Student: Which surface of the target does this nanobody cover? Here are the sequences.

Target, the archaeal DNA/RNA-binding protein Alba: MTPRGGDDRPEIAYRETPTGHPIVFIGQKPTMTYVFQLVAQLHSGAGAVIVKARGNAIGKAVDVVEVVRRRLLQGQVTIGPISIDTERLTNRDGRDANVSSITISVARTASEPAPPAPPK

Starting nanobody: QVQLVESGGGPVEAGGSLRLSCAASGRITDDYAFAWFRQAPGKEREFLSVLILKYDIASIADSVKGRFTMSRDPAKITVYLQMNGLKPEDTAVYYCAAMDLDSDEDSDDGDDDLDWGQGTQVTVSS

This is the structural model for those sequences.
């Protein structure tokens, strides 16, 4: 469990994310933290992992997924579906804010044959 | 910060095996991940494997799956890369890296967040 900065998480009063796949929430930790977590979750038998981020973490979420796809697990993952949304969240000051969010599904490919030498 | 020392590299005939070791010292918690990379001359560094201590789960890049296995000694902070069926294209400097997954620091490309060993040369002759 990754600690967050106290109780500043905005309240969500909209919908529940479906369960059944692990979720990697992108926060303030280094990019490689989430990269390694995503790789581990993909290999632990889940087959698919949901990467989610809000606000200024959205760019990092894309970076995390692309590092895994391009550098660590070339040819072994498929990206999608991707969705974007607006979430109405209450900050710790009690004021509501609209925050953009992204949800990226990352799945291992079904194939197990050894690929050719990966491109750089 | 942790210190990492790789060992076990050297010359080996094609088809042979080597076991690389990475001895770690410093403040190591269960929130650490260890990784192996390699870099052949004139090429970019290639990710090989990662082991996350908290989950005790190792992942291996497809390019070496079935031939390389990452593991650790549960009694020591030492991680291993077992390399079987070695080929001349496996010739490279092999690096151990470590990262505290609970770190607050962020990096644009990710490599700056890792503690790196000095590397150990593996040379596979035909």
């Amino acid at each position: 469990m990754t600690p967050r900065g106290g109780d500043d998480r905005p309240e969500i009063a909209y919908r529940e994310t479906p369960t059944g796949h692990p979720i990697v929430f992108i926060g303030q930790k280094p990019t490689m933290t989430y990269v390694f977590q995503l790789v581990a979750q993909l290999h632990s038998g889940a087959g698919a992992v949901i990467v989610k981020a809000r606000g200024n973490a959205i760019g990092k979420a894309v970076d995390v997924v692309e590092v895994v796809r391009r550098r660590l697990l070339q040819g072994q993952v498929t990206i999608g579906p991707i969705s974007i949304d607006t979430e109405r969240l209450t900050n710790r000051d009690g004021r509501d804010a609209n925050v953009s969010s992204i949800t990226i599904s990352v799945a291992r490919t079904a194939s197990e044959p050894a690929p050719p030498a990966p491109p750089k | 910060q942790v210190q990492l020392v790789e060992s076990g590299g050297g010359p080996v005939e094609a088809g042979g095996s080597l076991r690389l070791s990475c001895a770690a010292s410093g403040r190591i918690t269960d929130d650490y991940a260890f990784a192996w990379f390699r870099q052949a001359p004139g090429k970019e560094r290639e990710f090989l494997s990662v082991l996350i201590l908290k989950y005790d789960i190792a992942s291996i890049a497809d390019s070496v799956k079935g031939r390389f296995t990452m593991s650790r000694d549960p009694a020591k902070i030492t991680v291993y890369l077992q390399m079987n069926g070695l080929k001349p294209e496996d010739t490279a400097v092999y690096y151990c890296a470590a990262m505290d997954l609970d770190s607050d620091e962020d990096s644009d490309d990710g490599d700056d967040d890792l503690d790196w060993g000095q590397g150990t040369q593996v040379t596979v002759s035909s």

Tutor: It covers a largely helical face, running from the target's loop residue P30 through M32, T33, F36 and A40, with L72 and Q76 alongside. Numbering is sequential along each chain, with no antibody scheme. All structures and effects here come from computation, and none from experiment.

Student: Take the binder replacements I52->F/M99->I. In CDR2, I52 rests on the target's F36 and A40, while M99 in CDR3 lies against P30, M32, T33 and F36.

Tutor: Predicted binding is reduced, and no reliable pose emerges. Both replacements reshape side chains around the target's F36, but their effects cannot be separated. The starting design remains the parent sequence.

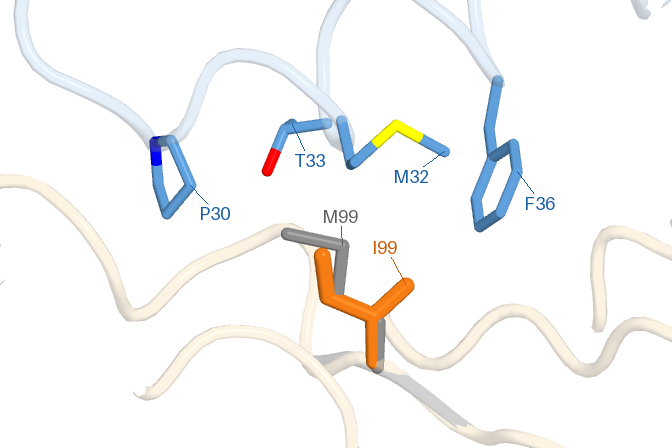
M99->I near target P30, M32, T33 and F36, with the old side chain gray, the new one orange and target residues blue. These views use one predicted model apiece and draw its polar contacts as dashes; the description keeps to bonds found in a majority of the models.

Student: What about L101->P? That CDR3 leucine also touches the target's F36.

Tutor: The calculation disfavors it and cannot place the binder with confidence. Proline restricts the backbone and lacks an amide hydrogen, either of which might disturb this loop.

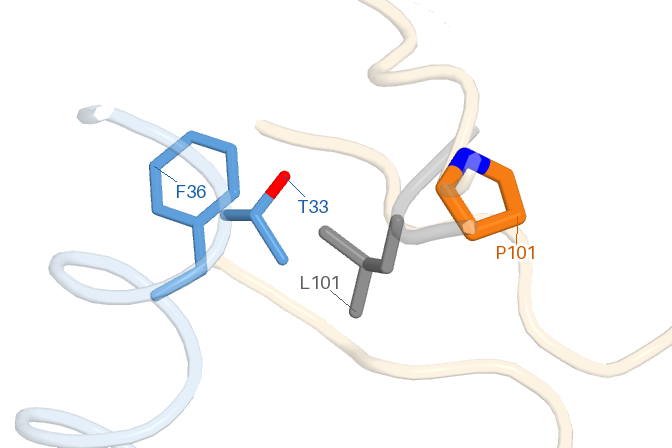
L101->P beside target T33 and F36.

Student: And S59->L/L101->F? The binder's S59, in CDR2, only grazes target V39 and H43, and L101 has its contact with F36.

Tutor: This variant is expected to be a weaker binder, again without a dependable pose. Both side chains grow, so crowding is conceivable, but neither can be blamed individually.

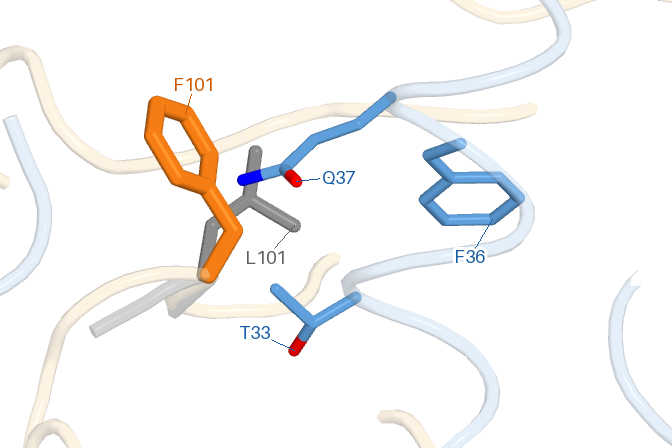
L101->F with target T33, F36 and Q37.

Student: Suppose I52->T puts a small polar residue where isoleucine meets the target's F36 and A40.

Tutor: Predicted binding is essentially unchanged. The binder shifts, and T52 sits against target A40 and H43. Binder F37 and V50 pick up target F36 and V39 respectively, and binder Y55 hydrogen-bonds to the backbone of target S44. Meanwhile CDR3 gives up contacts with P30, T33 and F36. Gains and losses appear to cancel, and the parent sequence stays.

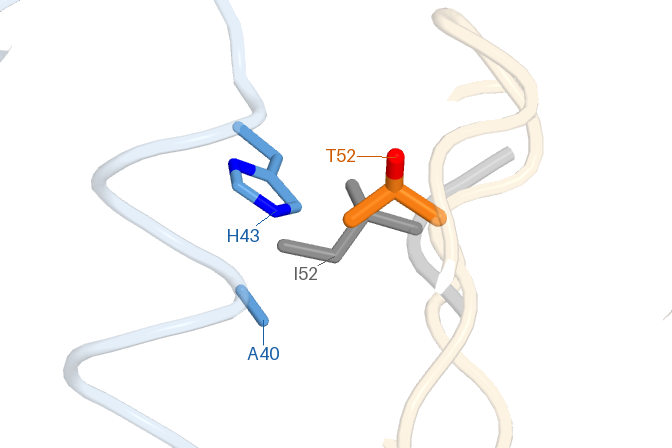
I52->T near target A40 and H43.

Student: How does S59->W fare, given that the serine hardly reaches the target's V39 and H43?

Tutor: Predicted binding is improved. With a shift in pose, the tryptophan settles against target V39, H43 and L73. It probably covers a mostly nonpolar patch that serine is too small and polar to use. W59 joins the parent sequence.

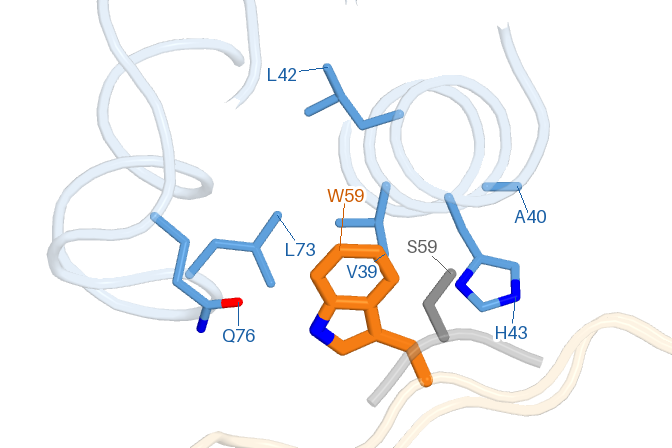
S59->W among target V39, A40, L42, H43, L73 and Q76.

Student: In that parent sequence, L101 touches the target's T33 and F36. What does L101->H do?

Tutor: It gives weaker predicted binding and no trustworthy placement. A flat, polar ring may be a poor substitute for leucine's flexible hydrocarbon against this helix.

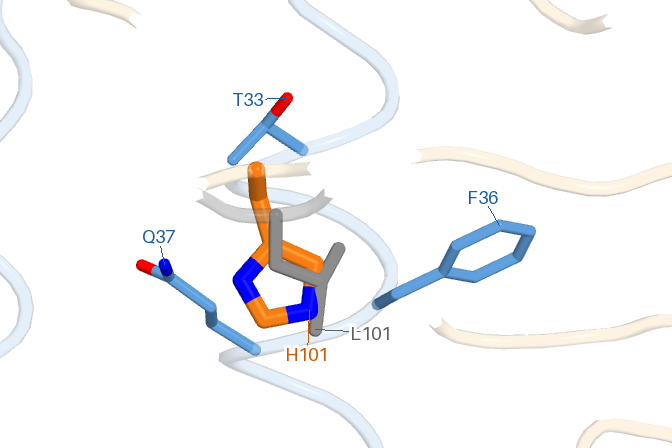
L101->H beside target T33, F36 and Q37.

Student: Consider G110->P, at a CDR3 glycine with no lasting contact to the target.

Tutor: The calculation favors it. Proline lies against target T31 and M32. Elsewhere in the loop, the L101 backbone gains a hydrogen bond to target T33, while D106 meets P30 and hydrogen-bonds to the T31 backbone. The ring likely supplies nonpolar surface and also steadies CDR3. P110 is carried forward.

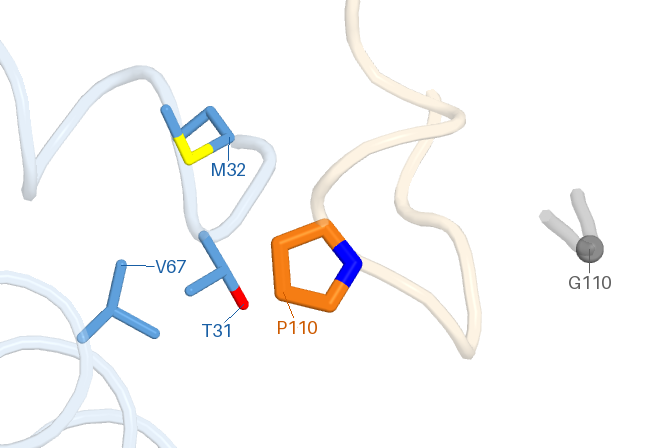
G110->P with target T31, M32 and V67.

Student: What happens with W59->V, where the tryptophan spans the target's V39, H43 and L73?

Tutor: The variant is expected to be a stronger binder, so V59 enters the parent sequence. Valine keeps V39 and H43 but lets go of L73. The contacts alone don't explain the gain, though a compact nonpolar group may cover this patch while being easier to accommodate.

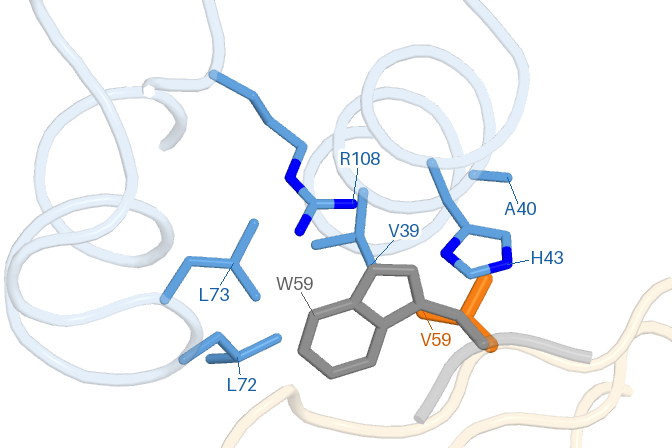
W59->V amid target V39, A40, H43, L72, L73 and R108.

Student: How about L101->R/S103->G in CDR3? L101 contacts target T33 and F36, with a backbone hydrogen bond to T33, and S103 leans on target P30.

Tutor: Predicted binding is greatly reduced, and no convincing pose is found. Arginine brings a charge toward F36, while glycine removes a side chain and loosens the loop. Either or both could be responsible.

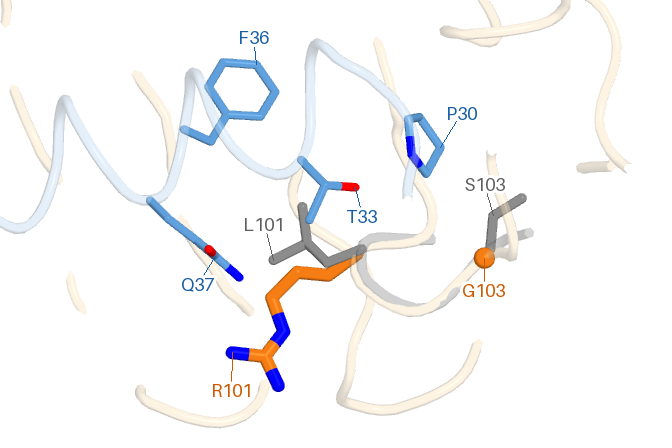
L101->R/S103->G near target P30, T33, F36 and Q37.

Student: And S103->P alone, at that serine beside the target's P30?

Tutor: That is strongly disfavored by the calculation. The binder adopts a different pose, in which P103 merely brushes target Q41. Proline may be incompatible with the loop shape needed next to P30.

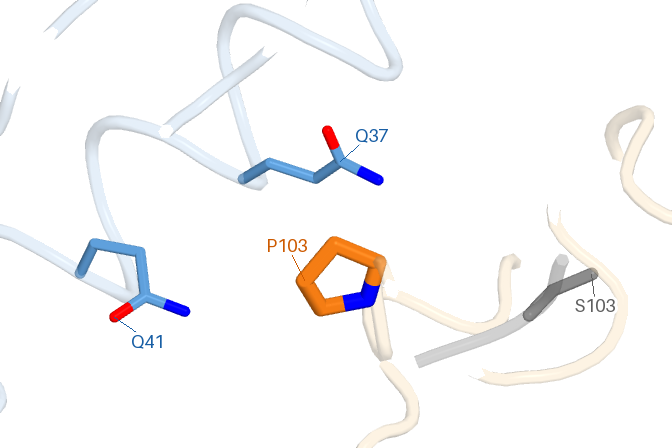
S103->P with target Q37 and Q41.

Student: What if S103->W puts a large ring at the same P30 contact?

Tutor: Predicted binding is weaker. The tryptophan touches target K29, T33, Y34 and Q37, but in a different binding arrangement. A small residue perhaps suits the parent's arrangement better, and new contacts need not make up for abandoning it.

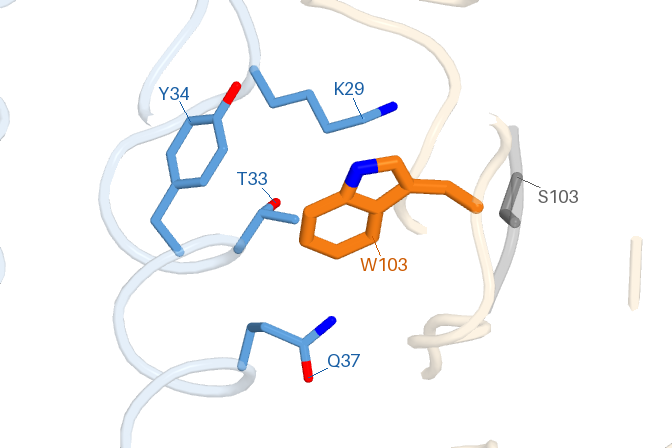
S103->W among target K29, T33, Y34 and Q37.

Student: Take M99->I/L114->I. Methionine lies across the target's P30, M32, T33 and F36, and L114, also in CDR3, meets F36.

Tutor: This is expected to be a much weaker binder, and its position on the target is unresolved. Both new side chains branch next to the backbone, which might upset the fit around F36, but the pair doesn't reveal which matters.

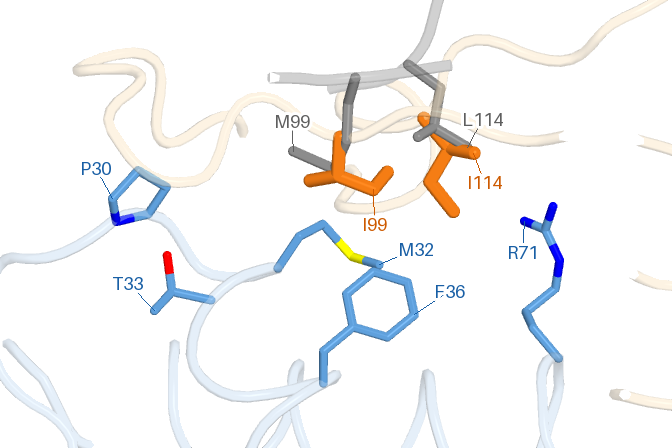
M99->I/L114->I near target P30, M32, T33, F36 and R71.

Student: What does M99->V do by itself to that spread over P30, M32, T33 and F36?

Tutor: Predicted binding is reduced. Valine retains only the target's F36, and is probably too short to reach the start of the helix.

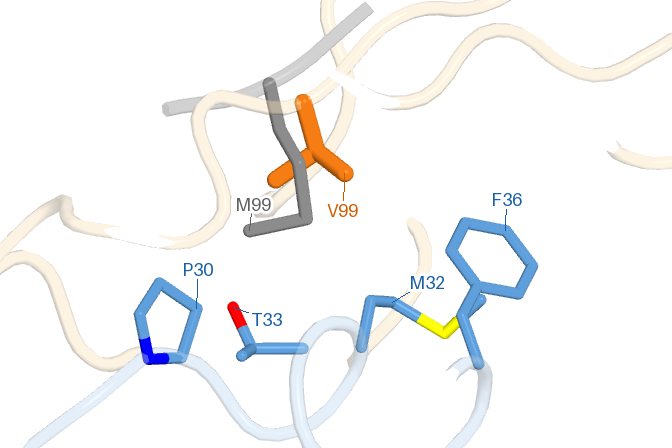
M99->V beside target P30, M32, T33 and F36.

Student: And P110->D, replacing the proline that sits on the target's T31 and M32?

Tutor: Predicted binding is far weaker. The pose shifts, and aspartate scarcely reaches target P30. The binder also loses the hydrogen bonds from L101 to T33 and from D113 to the T31 backbone, along with the contact of S103 with P30. This supports the inference that proline both covers the target and organizes the loop. Another negative charge in an already acidic CDR3 may add to the cost.

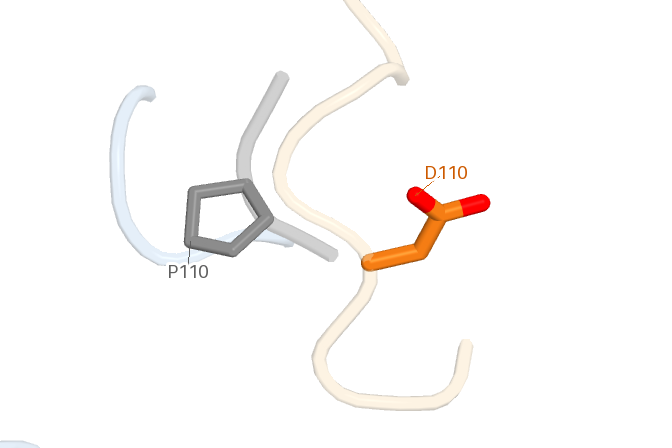
Close-up of P110->D, with no target residue near enough to be drawn.

Student: What about I52->F/M99->I in the present parent sequence? Here I52 only skims target F36 and A40, while M99 still covers P30, M32, T33 and F36.

Tutor: The pair is favored by the calculation and carried forward. F52 packs against F36 and A40, and I99 keeps P30, M32 and F36. Binder F47 gains target F36 and P110 gains V67, although V59 loses V39. The larger ring plausibly fills a gap, but neither replacement can take sole credit. This same pair is disfavored in the starting design, so V59, P110 or both seem to create a setting in which it fits.

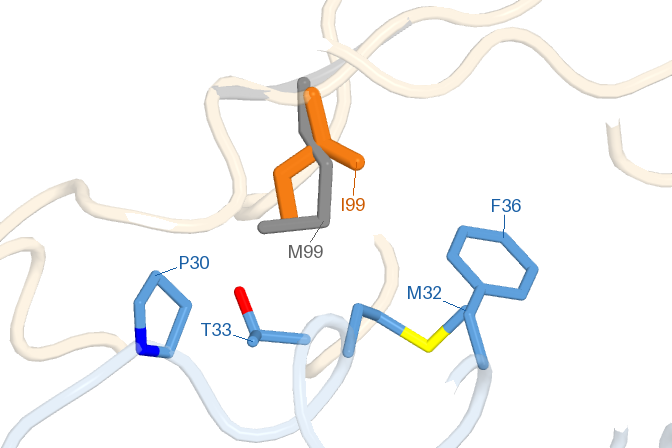
M99->I with target P30, M32, T33 and F36.

Student: From there, how does I99->F fare? The isoleucine touches the target's P30, M32 and F36.

Tutor: Predicted binding is sharply reduced. Phenylalanine keeps those contacts and adds T33, yet the binder's F47, S103 and P110 lose target F36, P30 and V67 respectively. The rigid ring may wedge its neighbors away. Taken with valine, this suggests that the position has a narrow size range.

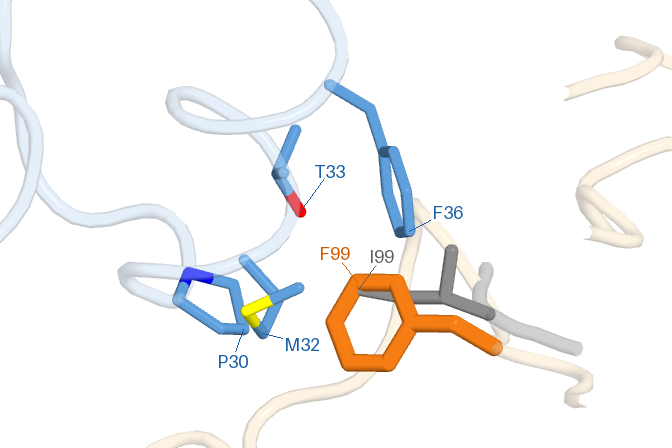
I99->F against target P30, M32, T33 and F36.

Student: And D113->E? This CDR3 aspartate touches target P30 and M32 and hydrogen-bonds to the backbone of T31 and M32.

Tutor: Predicted binding stays about the same. Glutamate preserves the hydrogen bonds and adds packing on T31, while binder P110 loses target V67. Either carboxylate can presumably accept hydrogen bonds from the exposed amides at the start of the helix. The parent sequence keeps D113.

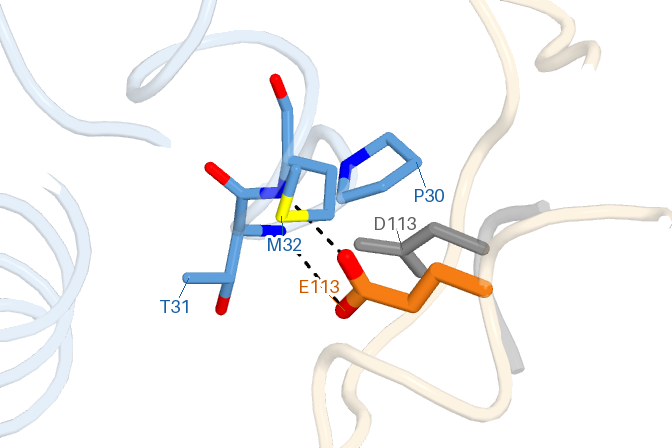
D113->E beside target P30, T31 and M32.

Student: Which design comes out best overall?

Tutor: The one carrying I52->F/S59->V/M99->I/G110->P. It is expected to be a much stronger binder than the start, and its interface is modelled with confidence.

Its sequence is: QVQLVESGGGPVEAGGSLRLSCAASGRITDDYAFAWFRQAPGKEREFLSVLFLKYDIAVIADSVKGRFTMSRDPAKITVYLQMNGLKPEDTAVYYCAAIDLDSDEDSDDPDDDLDWGQGTQVTVSS

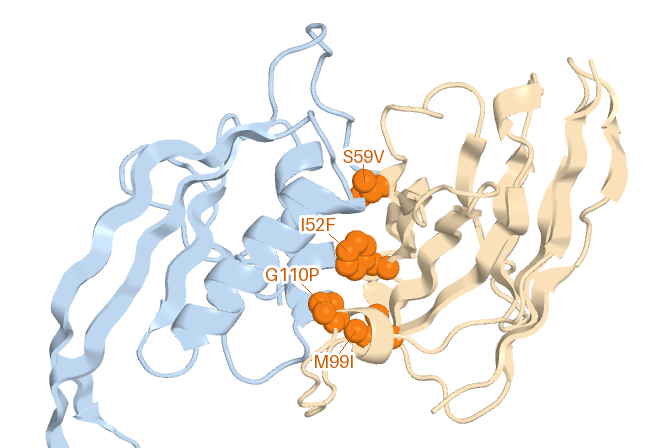
The whole final complex, with the target pale blue, the binder pale orange and side chains that differ from the start as orange spheres.

Student: So what does this target want from a binder?

Tutor: The predictions favor a close nonpolar fit around the target's F36, supplied by binder A35, F47, V50, F52, I99 and L114. Position 99 suits a medium-sized, nonaromatic side chain, and the benefit of F52 with I99 depends on the surrounding sequence. Beside target A40 and H43, they favor a compact hydrophobic residue at binder position 59.

At the start of that helix, they favor proline at binder position 110 against T31 and M32, leucine at 101 against T33, serine at 103 beside P30, and an acidic residue at 113 for the backbone amides. Binder D62, D102 and D111 form modelled salt bridges with target R108, K29 and R71 respectively, though no variant tests their contribution.

The predictions argue against proline or histidine at 101, proline or tryptophan at 103, valine or phenylalanine at 99, and aspartate at 110. Extra contacts at one position are a poor bargain when they appear to displace the rest of the interface.